# Fitting a nanobody to a TfoX C-terminal domain

A helical surface that mixes greasy side chains with charged ones poses an awkward problem: a binder must cover the hydrocarbon without stranding polar groups away from water. The target here, a TfoX C-terminal domain-containing protein from Planctomycetota, offered such a surface to a nanobody. All structures and binding effects described here were computed, and none is an experimental finding.

Target sequence: MPDDCTPIAQLRNLGVACERDLNAVQIYTLGDIKELGIEKTFEVLMLGRIARGARHRNGGGTTFNAVYLYALYGAVHDIDWRAIPDVKKSRFKELTARMRKEHGS

Starting nanobody: QVQLVESGGGLVQAGGSLRLSCAASGITDSILSMGWYRQAPGKERELVAGIIIKYDVTYYADSVKGRFTISRDNAKNTVYLQMNSLKPEDTAVYYCAAILQSNPDKQYWGQGTQVTVSS

A model of the two together, with the target as the first chain:
């Protein structure tokens, strides 16, 4: 299991692109994610991408994508994002739908 | 009408400081972010610093990190950019920008304020 000082890009499911985006909003380590919480980290990540104009880096349609929540959950629990519990996937889909509505989609 | 009004630009010697202000008015829905961009002659407009209002989260271009500080007035739709240790390469027109929560694809812009850093 990675420790709380582990940099973002060394966490399961997350890579250098995600690390760059999170570092831009001053989230650097697993400990920072745990302190802020997965849901707030996700929203800060997405809002930060929107604010910096980076939302099209991987192509269109990436804003508030629930897969990022799966990835963050898996990074915290050291689980592949495809294998997180179905009840969590359902909750994350509801949450991201609400966030898209709140942010004009 | 959304309006963004910048102030505080001017001429300063290298190593000096300036503080920019941007006041937003005509805002009818929540602001997602406010921030600063700059454009030097012959260059594209580039991000300098910004703040995500919901979480008070700041972000900075690498070239200004540690030298510039963005802040906001909690009671007003106003952001400030404290610019320290200014360099000649910081010379540009500085634009305030805002993104509203209801339409994040549209950026609102101020008219800009000139910052000139002499060597």
């Amino acid at each position: 299991m990675p420790d709380d000082c582990t940099p973002i890009a060394q966490l399961r499911n997350l890579g250098v692109a995600c690390e760059r985006d999170l570092n831009a909003v001053q989230i650097y380590t697993l400990g920072d994610i745990k302190e802020l919480g997965i849901e707030k980290t996700f929203e800060v990540l997405m809002l930060g991408r929107i604010a910096r104009g980076a939302r099209h880096r991987n192509g269109g349609g990436t804003t508030f994508n629930a897969v990022y929540l799966y990835a963050l959950y898996g990074a915290v629990h050291d689980i592949d994002w495809r294998a997180i519990p179905d009840v969590k996937k359902s909750r994350f889909k509801e949450l991201t739908a609400r966030m898209r509505k709140e942010h004009g989609s | 009408q959304v309006q963004l009004v910048e102030s505080g630009g001017g001429l300063v010697q290298a190593g000096g400081s300036l503080r920019l202000s941007c006041a937003a008015s005509g805002i009818t829905d929540s602001i997602l972010s406010m921030g600063w961009y700059r454009q030097a002659p012959g260059k594209e407009r580039e991000l300098v610093a910004g703040i995500i209002i919901k979480y008070d989260v700041t972000y900075y271009a690498d070239s200004v990190k540690g030298r510039f500080t963005i802040s906001r007035d909690n009671a007003k739709n106003t952001v400030y950019l404290q610019m320290n240790s200014l360099k000649p390469e910081d010379t540009a027109v500085y634009y305030c920008a805002a993104i509203l929560q209801s339409n994040p694809d549209k950026q609102y812009w101020g008219q800009g304020t000139q910052v000139t850093v002499s060597s």

Numbering runs sequentially along each chain, with no antibody scheme. Each candidate carried one mutation in the binder and was compared with the running best, initially the starting nanobody.

## 1. S33N

S33, in CDR1, only grazed target A51. The S33N variant was predicted to lose much of its affinity. No reliable binding arrangement emerged, perhaps because there was little room for anything larger than serine.

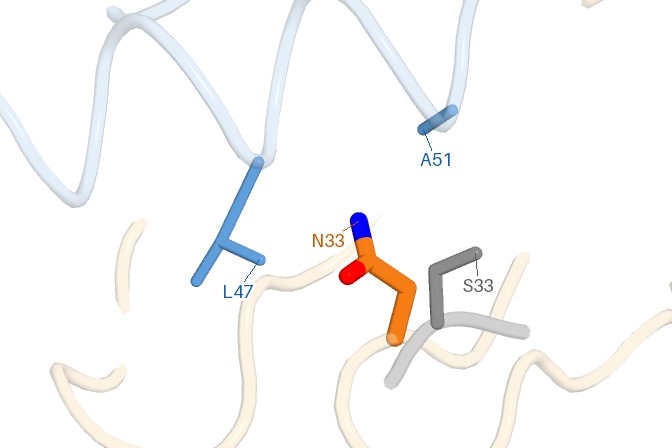
S33N beside target L47 and A51, with the old side chain gray, the new one orange and target residues blue. In every panel, a dashed line is a polar contact in that particular model; only those that persist from model to model count as bonds in the text.

## 2. I52R

I52, in CDR2, rested against target L47. With I52R, the modelled binder held the target far less firmly and found no convincing placement. A long, charged side chain probably fitted badly into this hydrophobic spot.

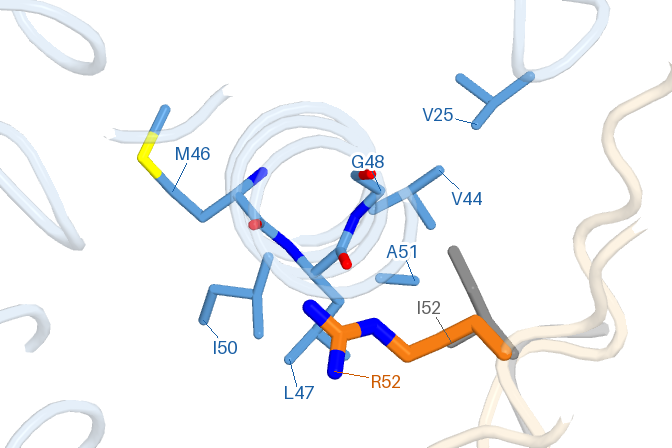
I52R, laid onto the earlier design's pose, with target V25, V44, M46, L47, G48, I50 and A51.

## 3. Y59I

The CDR2 residue Y59 lay against target A51 and R52. Were Y59I adopted, the target was expected to be held more weakly. The binder shifted, and the isoleucine met target A24 and V25 instead. Binder L32 reached target H103 and binder Y37 hydrogen-bonded to the target's A51 backbone, but binder Y55 and Q101 lost their packing against target L47 and E102, respectively. The broad ring had probably helped set the binder's orientation.

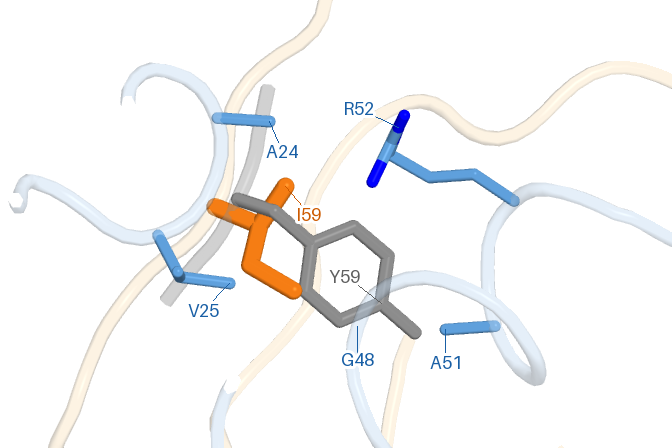
Y59I with target A24, V25, G48, A51 and R52.

## 4. S33Y

Here S33, at the edge of target A51, became tyrosine. The computed result was a steep decline in binding, with no trustworthy complex. As with asparagine, crowding seemed the likely cause.

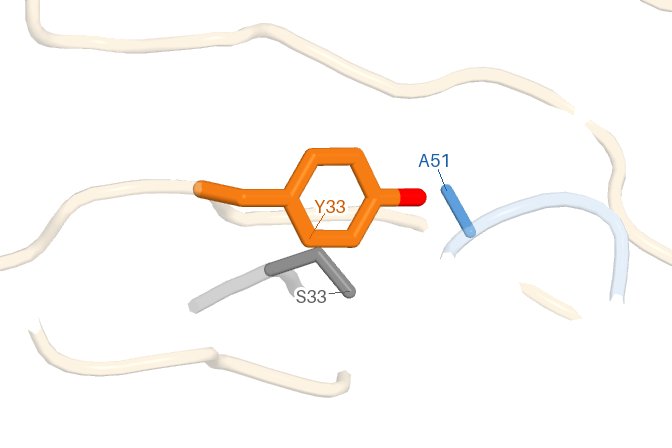
S33Y beside target A51.

## 5. I53V

I53, in CDR2, made no persistent contact with the target. The I53V variant was predicted to gain affinity and became the running best. Valine made no persistent contact either, so the interface did not explain the gain. An effect on the loop's shape was possible.

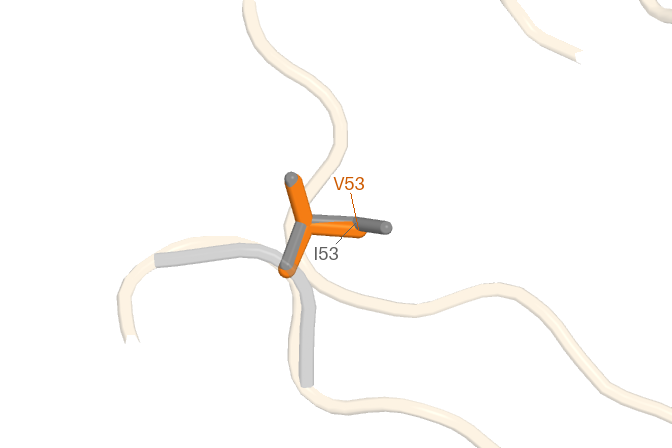
I53V, with no target residue close enough to draw.

## 6. T58Y

T58, in CDR2, hydrogen-bonded to target Q26 through both backbone and side chain. With T58Y, the predicted hold was much weaker, and the binder could not be placed with confidence. Losing the short hydroxyl-bearing side chain probably hurt, and the ring's bulk may have compounded the loss.

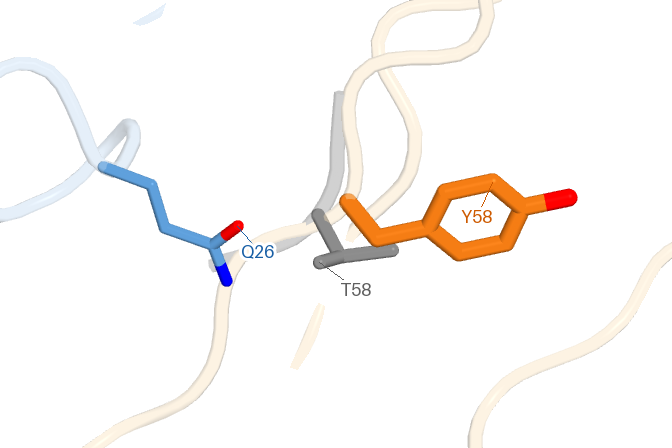
T58Y beside target Q26.

## 7. T58L

Leucine was next in place of T58, the partner of target Q26. The prediction for T58L was a weaker hold on the target. The backbone hydrogen bond survived, but the side-chain bond went, as did the contact between binder Y55 and target L47. Both replacements suggested that Q26 needed a polar partner at threonine's reach.

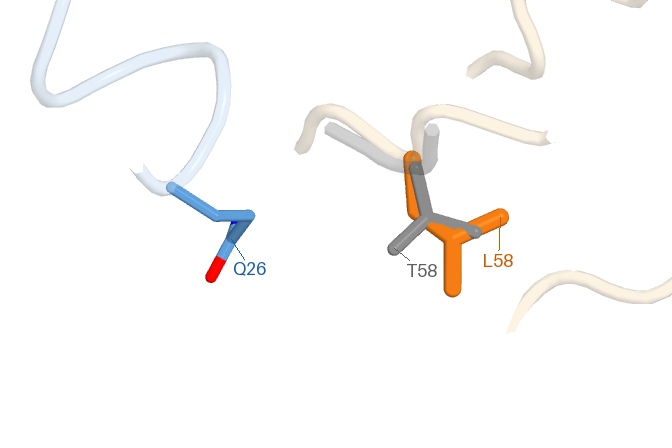
T58L beside target Q26.

## 8. I52F

This candidate put phenylalanine at I52, against target L47. Predicted binding fell sharply, and no dependable pose was found. Since a hydrophobic ring fared as poorly as arginine, size and shape probably mattered here as well as polarity.

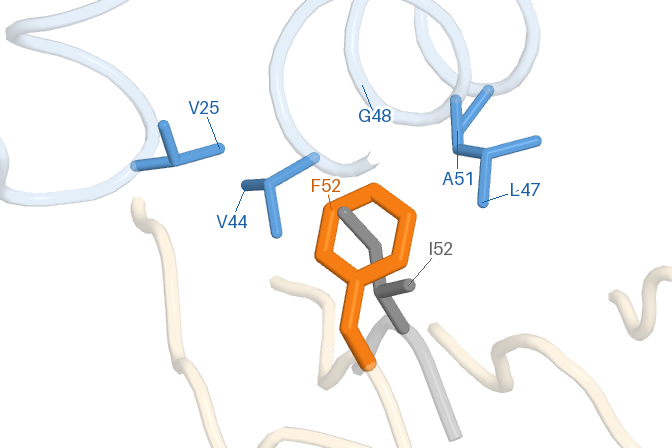
I52F with target V25, V44, L47, G48 and A51.

## 9. Q107R

Q107, in CDR3, just brushed target R55. The Q107R variant gained predicted affinity and was carried forward alongside I53V. The arginine hydrogen-bonded to the backbone of target I50 and A51. These residues lie near the end of a helix, where carbonyls often lack partners, so a long, positive hydrogen-bond donor plausibly served as a cap.

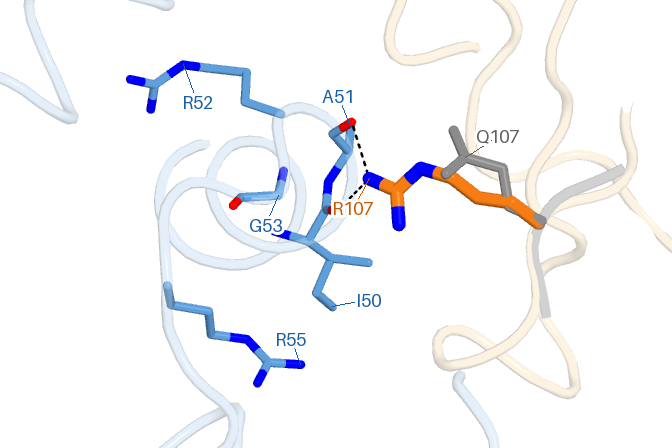
Q107R with target I50, A51, R52, G53 and R55.

## 10. K106R

Neighbouring K106, also in CDR3, had no lasting contact with the target. With K106R, the modelled binder held on about as firmly as before, and the running best kept its lysine. The arginine likewise found no partner, and the unchanged charge presumably left little to distinguish them.

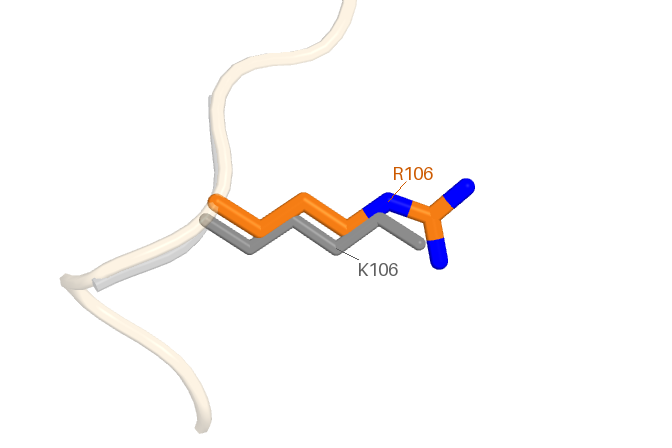
K106R, with no target residue near enough to draw.

## 11. Q101N

In the running best, the CDR3 residue Q101 leaned against target E102 and H103. With Q101N adopted, the target was expected to be held more tightly, and this candidate became the running best. Asparagine kept the packing against H103, hydrogen-bonded to it, and made a backbone-to-backbone hydrogen bond with target G104. Binder P104 also settled against G104. The shorter amide apparently let the loop draw closer to the target's C-terminal end.

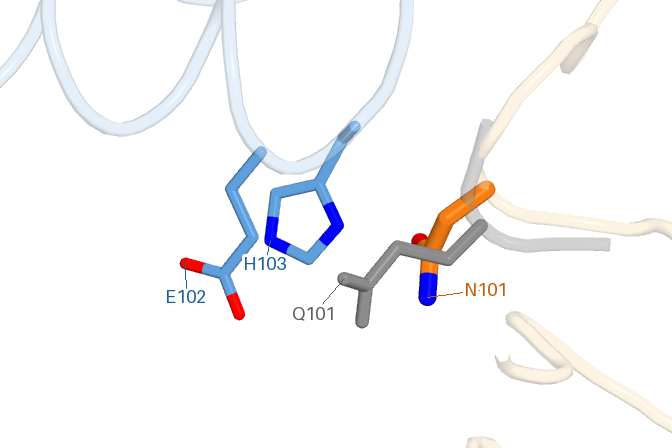
Q101N with target E102 and H103.

## 12. I99M

I99, in CDR3, sat against target I50 until it was changed to methionine. Computed binding declined. Methionine only skimmed target I50 and A51, and binder L32 and P104 both lost their contact with I50. The stiffer, branched isoleucine had probably organized this small hydrophobic cluster.

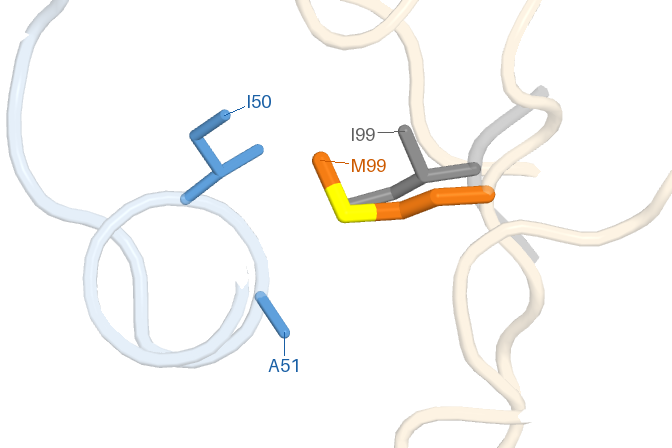
I99M with target I50 and A51.

## 13. S33T

This mutation added a methyl group to S33, which lay just within reach of target A51. The S33T variant was predicted to lose a great deal of affinity. Threonine did press against A51, so closer contact was no guarantee of benefit. All three larger residues had fared badly, suggesting a very tight space, although the contacts did not show where the strain arose.

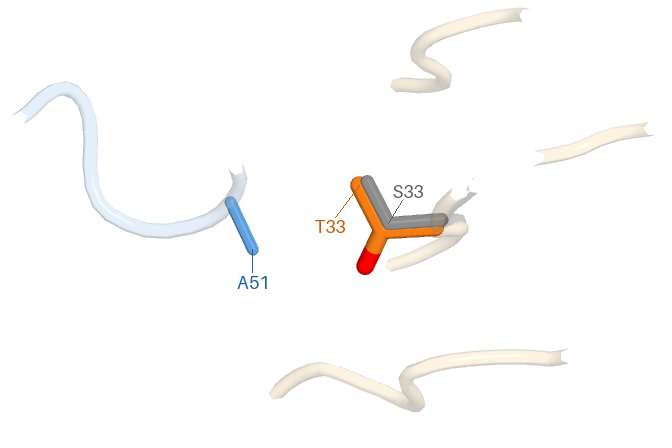
S33T beside target A51.

## 14. Y55H

Y55, in CDR2, lay across target K40, E43 and V44 and hydrogen-bonded to E43. With Y55H, the computed hold was far weaker, and no credible complex formed. The smaller, more polar ring probably could not both cover that surface and reach the carboxylate.

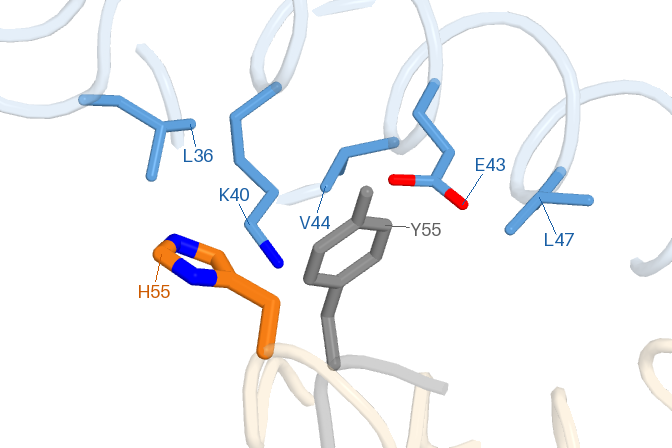
Y55H with target L36, K40, E43, V44 and L47.

## 15. N101F

N101 was hydrogen-bonded to target H103 and the G104 backbone. Substituting phenylalanine was expected to loosen the hold on the target. The ring touched target L47 and H103, but the hydrogen bonds vanished, and binder I99 and P104 lost contact with target I50 and G104, respectively. Added hydrophobic surface apparently could not replace a compact polar fit.

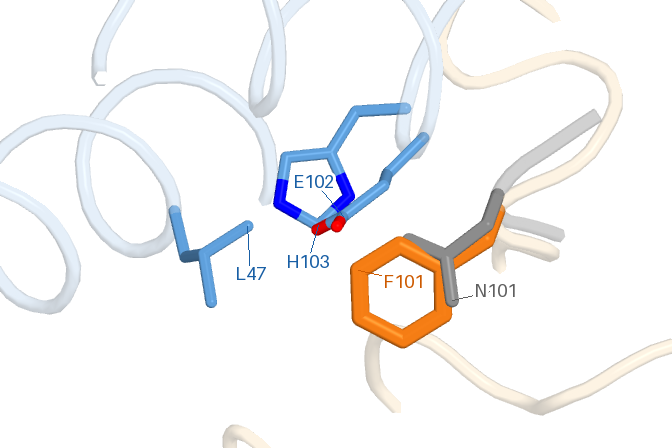
N101F with target L47, E102 and H103.

## 16. L32V

L32, in CDR1, bridged target L47 and I50 and was shortened to valine. Predicted binding declined. Valine scarcely reached L47 and no longer met I50, so leucine's length was the likely requirement.

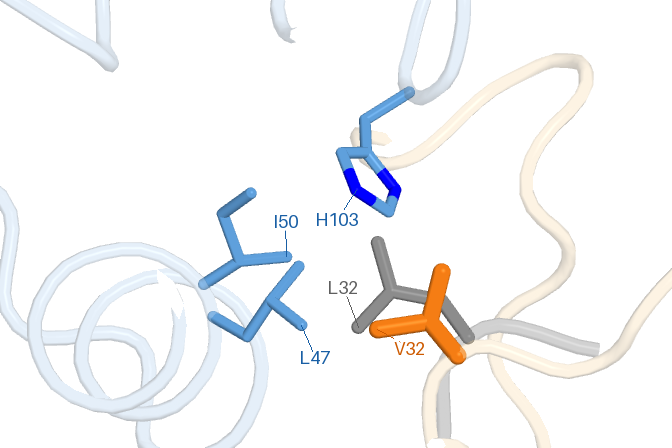
L32V with target L47, I50 and H103.

## What the target wanted

The best design combined I53V, Q107R and Q101N. It was predicted to bind far better than the starting nanobody, through a confidently modelled interface.

Final nanobody: QVQLVESGGGLVQAGGSLRLSCAASGITDSILSMGWYRQAPGKERELVAGIIVKYDVTYYADSVKGRFTISRDNAKNTVYLQMNSLKPEDTAVYYCAAILNSNPDKRYWGQGTQVTVSS

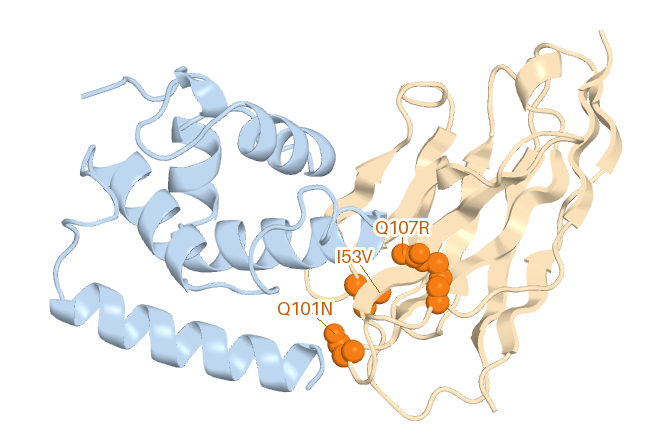
The final complex, with the target pale blue, the binder pale orange and side chains that differ from the start as orange spheres.

The predictions favored closely fitted aliphatic side chains over target L47 and I50: leucine at binder position 32 and isoleucine at 52 and 99. They favored tyrosine at binder 55, against target K40, E43 and V44, and at 59, against target A51 and R52. Binder K54 formed salt bridges with target E43 and E102, V57 covered target V25 and V44, and framework L47 met target R52. These three, like binder P104, were never varied, so their preferences remained unknown.

Around that core, the predictions favored polar groups of suitable length: threonine at binder 58 for target Q26, asparagine at 101 for target H103 and G104, and arginine at 107 for the backbone of target I50 and A51. Valine at binder 53 helped without an evident contact. The modelled changes to avoid were enlarging binder S33 or I52, shrinking L32 or either tyrosine, giving up the branching of I99, and trading the hydrogen bonds at 58 or 101 for hydrophobic bulk.